Student: A lone phenylalanine supplies the only aromatic ring at this site on a bacterial DUF4242 domain-containing protein. What suits the surface around it?

The target is: MPTYVIEREINGIGDSSAEQLKAISQSSCNVLNKFGSDIKWNHSYVTGDKIYCVYDAPSEELIREHARQGGFPANSISKVASIISPATAE

The starting minibinder is: SKIEELEELLEEAEREYEKKGKSDGLASILSMLKTQLENAEGEPEEYIESVREVVRRVLRQLQ

In silico complex, binder last:
Amino acid sequence: MPTYVIEREINGIGDSSAEQLKAISQSSCNVLNKFGSDIKWNHSYVTGDKIYCVYDAPSEELIREHARQGGFPANSISKVASIISPATAE
Amino acid sequence: SKIEELEELLEEAEREYEKKGKSDGLASILSMLKTQLENAEGEPEEYIESVREVVRRVLRQLQ
């Protein structure tokens, strides 16, 4: 199943409290449950004004539908072609 | 109804947010929850209850 990186522009998200991040995470899980095993949230990177979410999904369309159902911004959706690291150089 | 109860609770959270002043994180959460409420028609009670739990969490942060 393909992996995608979704960019979500959310002003000030990097200053969120632990309680706020827990609420956002629980909200995401609640919406994900509507999709069963068709979409998987791996993790997200929270920066100052943007979240980079890493999802496994069968298509970009399903990621956009998940975003519509939850009210999550989906400013950019990129299909992952490959993952590289220092180990790739070995 | 459970959807009406959820709507009332979210409205309470929005009123408390307006009193407390600005927080970009809480504004974003409230916006997401409003969309989830708008999409709640026809969903199982379990989904509606799960959204309500997040609204209650947000409301506790505002009080």
């Amino acid at each position: 199943m393909p992996t995608y990186v979704i960019e979500r522009e959310i002003n000030g998200i990097g200053d969120s409290s632990a309680e706020q991040l827990k609420a956002i995470s629980q909200s995401s899980c609640n919406v994900l449950n509507k999709f069963g095993s068709d979409i998987k949230w791996n993790h997200s990177y929270v920066t100052g004004d943007k979240i980079y979410c890493v999802y496994d999904a069968p298509s970009e369309e399903l990621i956009r539908e998940h975003a519509r159902q939850g009210g999550f911004p989906a400013n950019s959706i990129s299909k992952v072609a490959s993952i590289i690291s220092p180990a790739t150089a070995e | 109804s459970k959807i009406e109860e959820l709507e009332e609770l979210l409205e309470e959270a929005e009123r408390e947010y307006e009193k407390k002043g600005k927080s970009d994180g809480l504004a974003s959460i409230l916006s997401m929850l409003k969309t989830q409420l708008e999409n709640a028609e026809g969903e199982p009670e379990e989904y509606i209850e799960s959204v309500r739990e997040v609204v209650r969490r947000v409301l506790r942060q505002l009080q």

Tutor: That ring is target Phe72, in a loop that binder helix 2 lies against, while binder helix 3 follows a target helix. Every structure and binding outcome here is a computer prediction rather than a measurement. Each variant is made from the best design so far, the incumbent, and compared with it.

Student: Characterise the effect of Thr35Ser with Tyr47Thr.

Tutor: Very unfavourable: predicted binding suffers greatly. Binder Thr35 rests on target Gly70 and Gly71, and binder Tyr47 on target Asn30 and Lys34. Smaller side chains may weaken both patches, but the variant cannot be placed reliably, so its contacts are unknown.

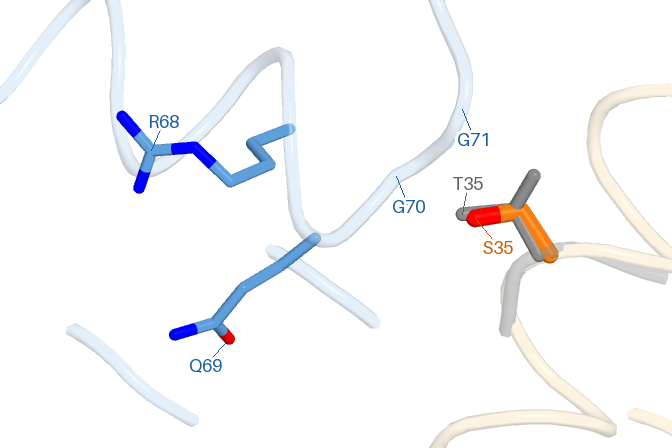
Thr35Ser is shown with the old side chain gray, the new one orange, and target Arg68, Gln69, Gly70 and Gly71 blue. In every panel, a dashed line is a polar contact in that particular model; the description keeps to bonds found in a majority of the models.

Student: How would binding shift with Asp24Ala and Val54Ile?

Tutor: It is predicted to weaken. Binder position 24 moves from target Asn11 to Gly12. Ile54 keeps target Gln26 and Ser27 but loses Ala23, and binder Arg57 leaves target Lys22 and Ala23. The extra bulk may displace helix 3, though either mutation could be responsible.

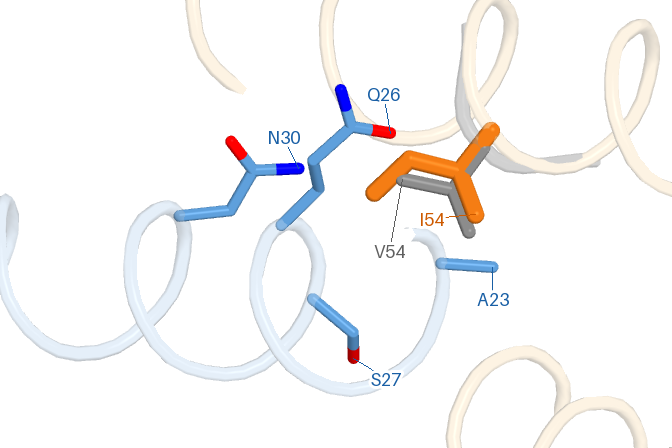
Val54Ile is shown beside target Ala23, Gln26, Ser27 and Asn30.

Student: Does the Tyr47Leu, Ser50Gln variant bind less well than the incumbent?

Tutor: Yes, far less well in the prediction. Leu47 only grazes target Asn30 and misses Lys34, which also loses its salt bridge to binder Glu43. Gln50 trades a backbone hydrogen bond to target Asn30 for a bond to the Ala23 backbone, suggesting that helix 3 sits differently.

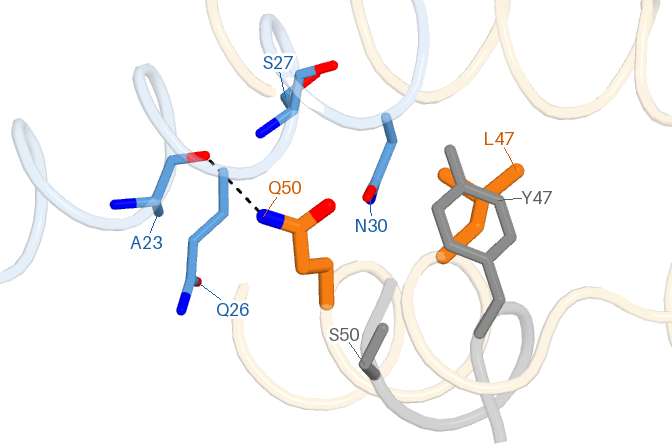
Ser50Gln and Tyr47Leu are shown near target Ala23, Gln26, Ser27 and Asn30, with the old binder overlaid on the new pose.

Student: What is the effect of Leu26Ile, Met32Val and Glu53Leu?

Tutor: Modelled binding suffers badly. Val32 still meets target Phe72, as methionine does, and adds Gly71, but Ile26 nearly loses target Gln20, and binder Thr35 comes off target Gly70. Position 53 has no lasting contact either way. Two new beta-branched residues may suit helix 2 poorly.

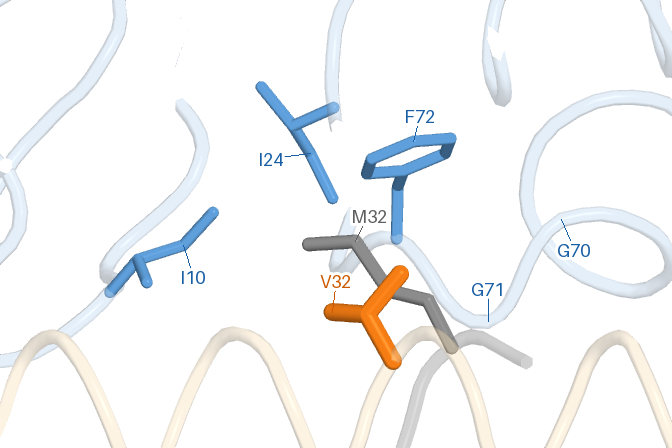
Met32Val is shown with target Ile10, Ile24, Gly70, Gly71 and Phe72.

Student: What if the binder takes on Leu26Ala, Leu33Ala and Val54Leu?

Tutor: Binding is expected to weaken sharply. The alanines give up target Gln20 and a faint contact with Ser27, while Leu54 exchanges target Gln26 for Ile24. Hydrogen bonds to target Arg68 and Asn30 also go, perhaps because trimming one helix and enlarging the other reseats the binder.

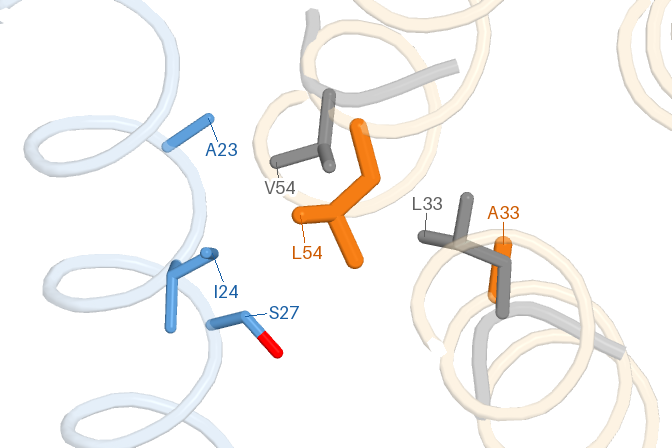
Val54Leu and Leu33Ala are shown near target Ala23, Ile24 and Ser27, with the old binder overlaid on the new pose.

Student: Does the Asp24Asn, Gln36Asn, Gln61Asn variant bind less well?

Tutor: Yes, predicted binding is far poorer, and no dependable complex emerges. In the incumbent, Gln36 hydrogen-bonds to target Ser27 and the Gly70 backbone, Gln61 bonds to the target Glu19 backbone, and Asp24 touches target Asn11. Asparagine, one carbon shorter than glutamine, may lack the reach.

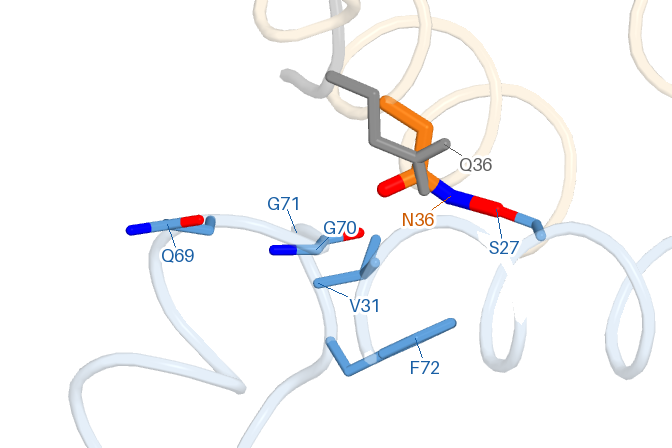
Gln36Asn is shown among target Ser27, Val31, Gly70 and Phe72.

Student: Characterise Val54Ile with Gln61Glu.

Tutor: Strongly unfavourable for computed binding. Ile54 again loses target Ala23, and binder Ser50 loses its backbone bond to target Asn30. Position 61 switches its hydrogen bond from target Glu19 to Gln20. Both mutations lie on helix 3, and their effects cannot be separated.

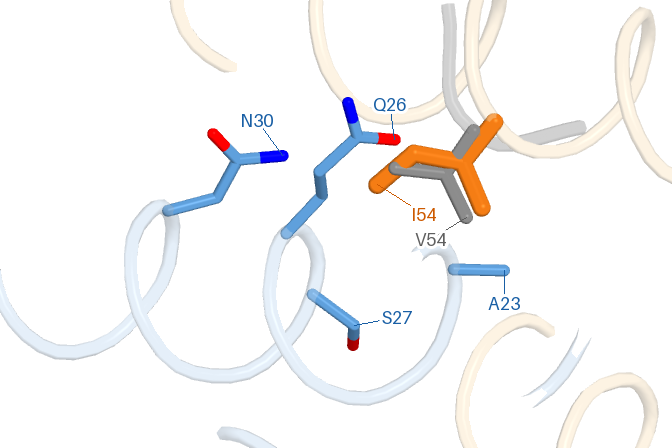
Val54Ile is shown facing target Ala23, Gln26, Ser27 and Asn30.

Student: How would binding shift with Gln36Glu and Tyr47Gly?

Tutor: It is predicted to weaken greatly, with no trustworthy arrangement to inspect. Glutamate cannot donate the hydrogen bond that binder Gln36 gives the target Gly70 backbone. Glycine removes the ring lying against target Asn30 and Lys34 and may loosen helix 3.

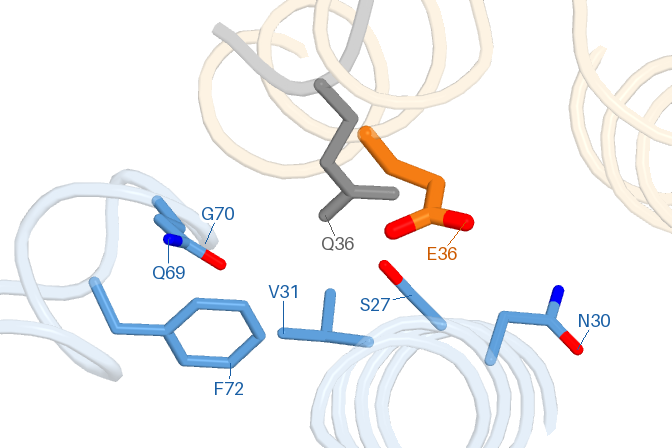
Gln36Glu is shown among target Ser27, Val31, Gly70 and Phe72.

Student: Does the Gly25Val, Ser50Glu variant bind less well?

Tutor: No, it is predicted to bind better, and it becomes the incumbent. Binder Gly25 only brushes target Ser16 and Gln20, whereas valine nestles against target Gly12, Ile13 and Gln20. Glu50 keeps serine's contacts with target Asn30. New packing early in helix 2 is the likelier explanation, though valine is not tested alone.

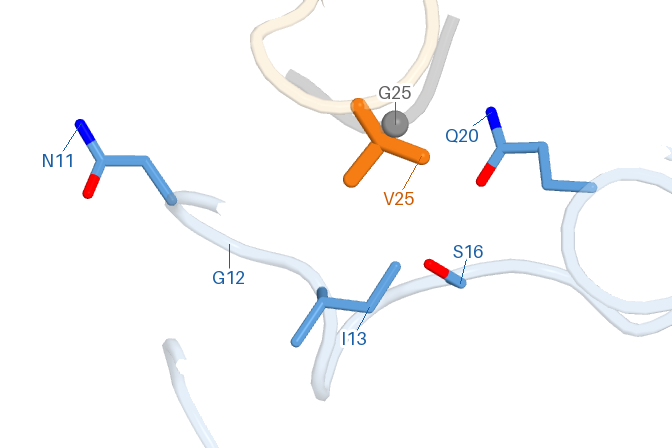
Gly25Val is shown with target Asn11, Gly12, Ile13, Ser16 and Gln20.

Student: What is the effect of Leu26Met, Asn39Met and Gln61Glu?

Tutor: Favourable: modelled binding improves, and all three are carried forward. Met39 gives up asparagine's hydrogen bonds to the backbones of target Arg68 and Gln69 and lies against both residues, plausibly suiting their carbon stems. Glu61 bonds to target Ser17 instead of Glu19, while position 26 still just skims target Gln20. No single mutation can take the credit.

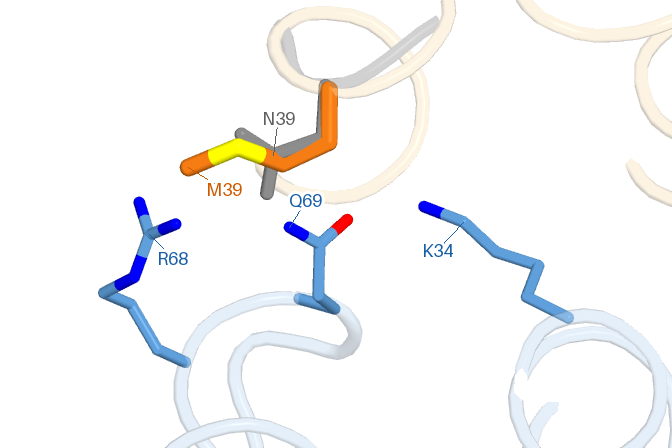
Asn39Met is shown beside target Lys34, Arg68 and Gln69.

Student: How would Ser28Thr, Glu49Ser and Val54Ile shift binding?

Tutor: It is expected to weaken. Thr28 makes fuller contact with target Ile10, Ile54 retains target Ala23 and Gln26, and position 49 stays out of steady contact. However, binder Val25, Thr35 and Gln36 lose target Gly12, Gly71 and Val31 respectively, which may outweigh the gains.

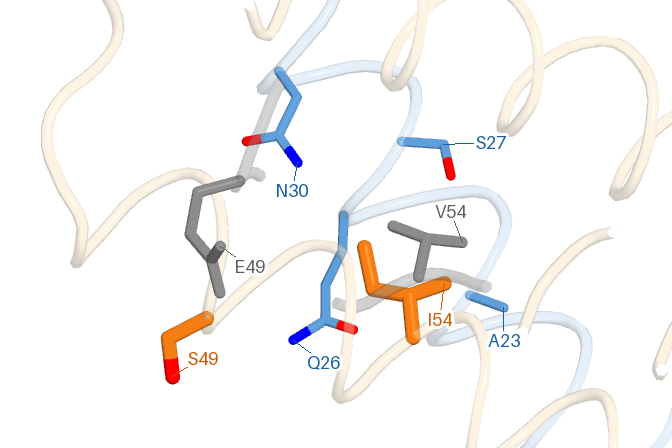
Val54Ile and Glu49Ser are shown with target Ala23, Gln26, Ser27 and Asn30.

Student: Does the Ser23Asn, Glu43Trp, Val54Tyr variant bind less well?

Tutor: Yes, far less well by prediction. Trp43 forfeits the salt bridge to target Lys34, which binder Tyr47 also leaves. Tyr54 keeps target Ala23 but loses Gln26, and Asn23 drops a slight contact with target Gln20. Lost charge pairing and added bulk could both contribute.

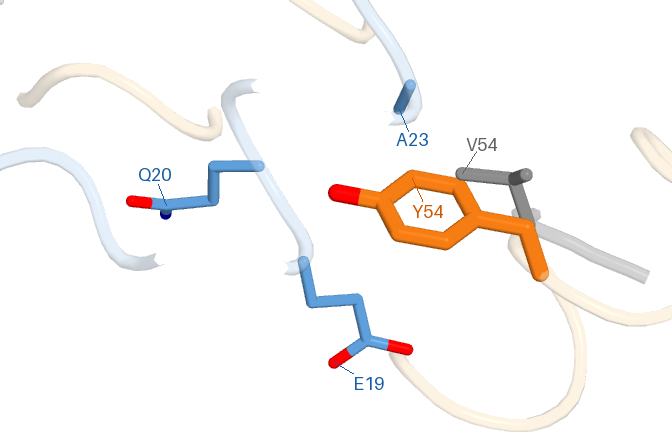
Val54Tyr is shown near target Glu19, Gln20 and Ala23, with the old binder overlaid on the new pose.

Student: Characterise Met39Pro, Glu49Ser and Val54Thr together.

Tutor: Computed binding suffers severely. Pro39 abandons target Arg68 and Gln69 and, lacking a backbone NH, may distort helix 2. Thr54 keeps target Ala23 but swaps Gln26 packing for a hydrogen bond to Asn30. Position 49 again has no stable partner.

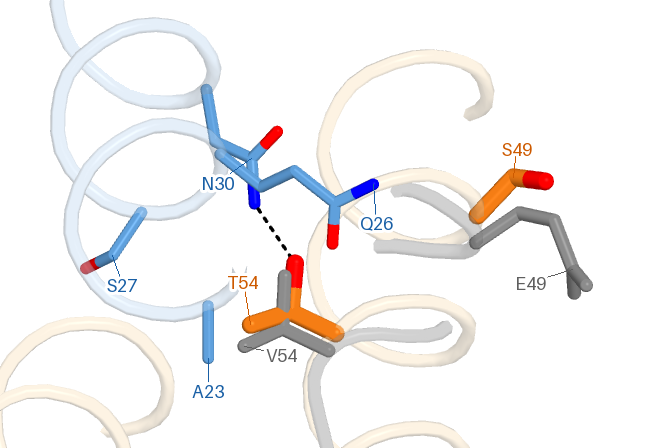
Val54Thr and Glu49Ser are shown with target Ala23, Gln26, Ser27 and Asn30.

Student: How would binding shift with Tyr47Arg and Glu61Phe?

Tutor: It is predicted to weaken. Arg47 moves from target Asn30 to Asn33 and stays beside Lys34, where like charges may repel. Phe61 rests on target Glu19 and Gln20 but sacrifices the hydrogen bond to Ser17.

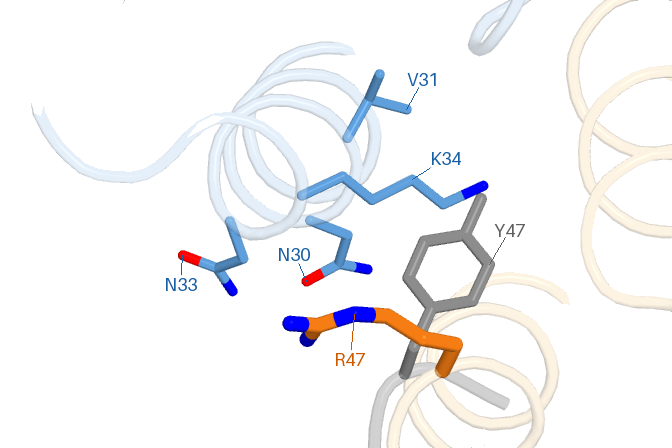
Tyr47Arg is shown beside target Asn30, Val31, Asn33 and Lys34.

Student: Does the Met39Glu, Val54Met variant bind less well?

Tutor: Yes, modelled binding is much weaker. Glu39 gains a salt bridge to target Arg68, but Met54 leaves target Ala23 to lie along Gln26, Ser27 and Asn30, and binder Glu50 loses its backbone bond to that asparagine. The longer side chain may disturb how the helices meet.

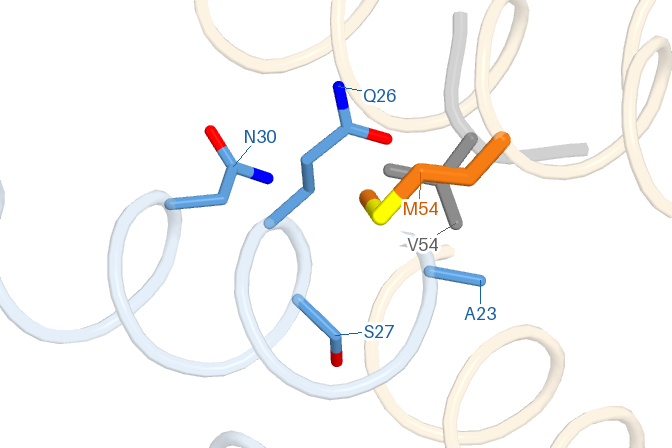
Val54Met is shown facing target Ala23, Gln26, Ser27 and Asn30.

Student: What is the effect of Met32Glu, Glu43Gly and Tyr47Arg?

Tutor: Very unfavourable for predicted binding. Glu32 gains a salt bridge to target Arg8 and a hydrogen bond to Ser27, but puts a charge against the target's nonpolar Phe72, probably at a cost. Gly43 removes the salt bridge to target Lys34, and Arg47 keeps only that lysine, losing Asn30.

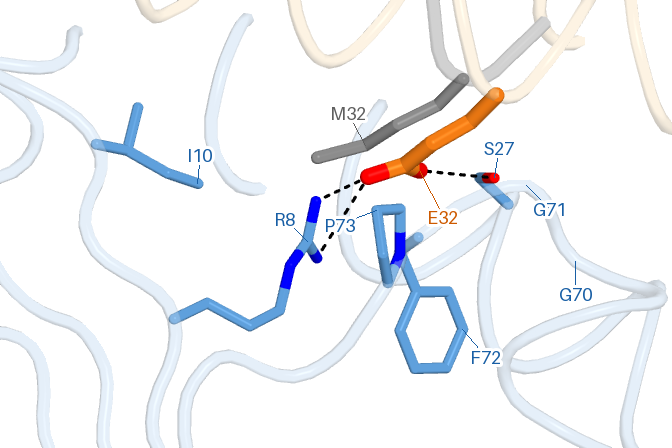
Met32Glu is shown among target Arg8, Ile10, Ser27 and Phe72.

Student: Which design is best overall?

Tutor: The one carrying Gly25Val, Leu26Met, Asn39Met, Ser50Glu and Gln61Glu, which is predicted to bind far better than the start.

Its sequence is: SKIEELEELLEEAEREYEKKGKSDVMASILSMLKTQLEMAEGEPEEYIEEVREVVRRVLRELQ

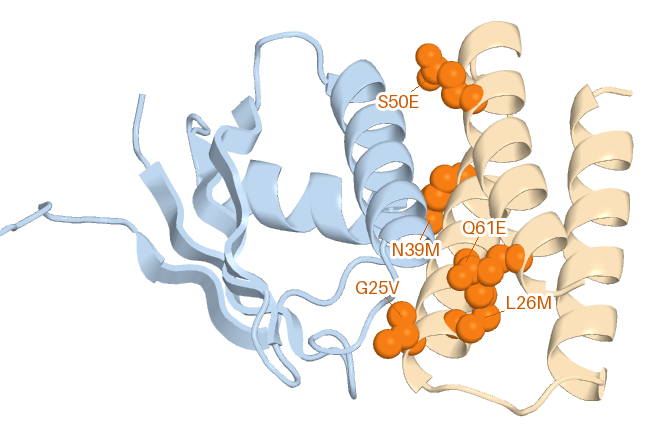
The final complex is shown with the target pale blue, the binder pale orange, and side chains that differ from the start as orange spheres.

Student: So what does this target want from a binder?

Tutor: The mutations come in groups, so each preference is an inference. On binder helix 2, the predictions favor nonpolar packing: Val25 against target Gly12, Ile13 and Gln20, Ile29 against target Ile24, Met32 against target Phe72, and Met39 along target Arg68 and Gln69. Among these, binder Thr35 covers target Gly70 and Gly71, while Gln36 supplies long-reaching, uncharged hydrogen bonding.

Further along the binder, they favor acidic Glu43 and aromatic Tyr47 at target Lys34, a backbone bond from position 50 to target Asn30, and compact, nonpolar Val54 at target Ala23. Glu61 offers a hydrogen bond to target Ser17, though it also appears in a much poorer variant.

They disfavor larger or more polar residues at binder position 54, replacing Tyr47, shortening or charging Gln36, removing the acid at 43, placing a charge at 32, and putting proline in helix 2.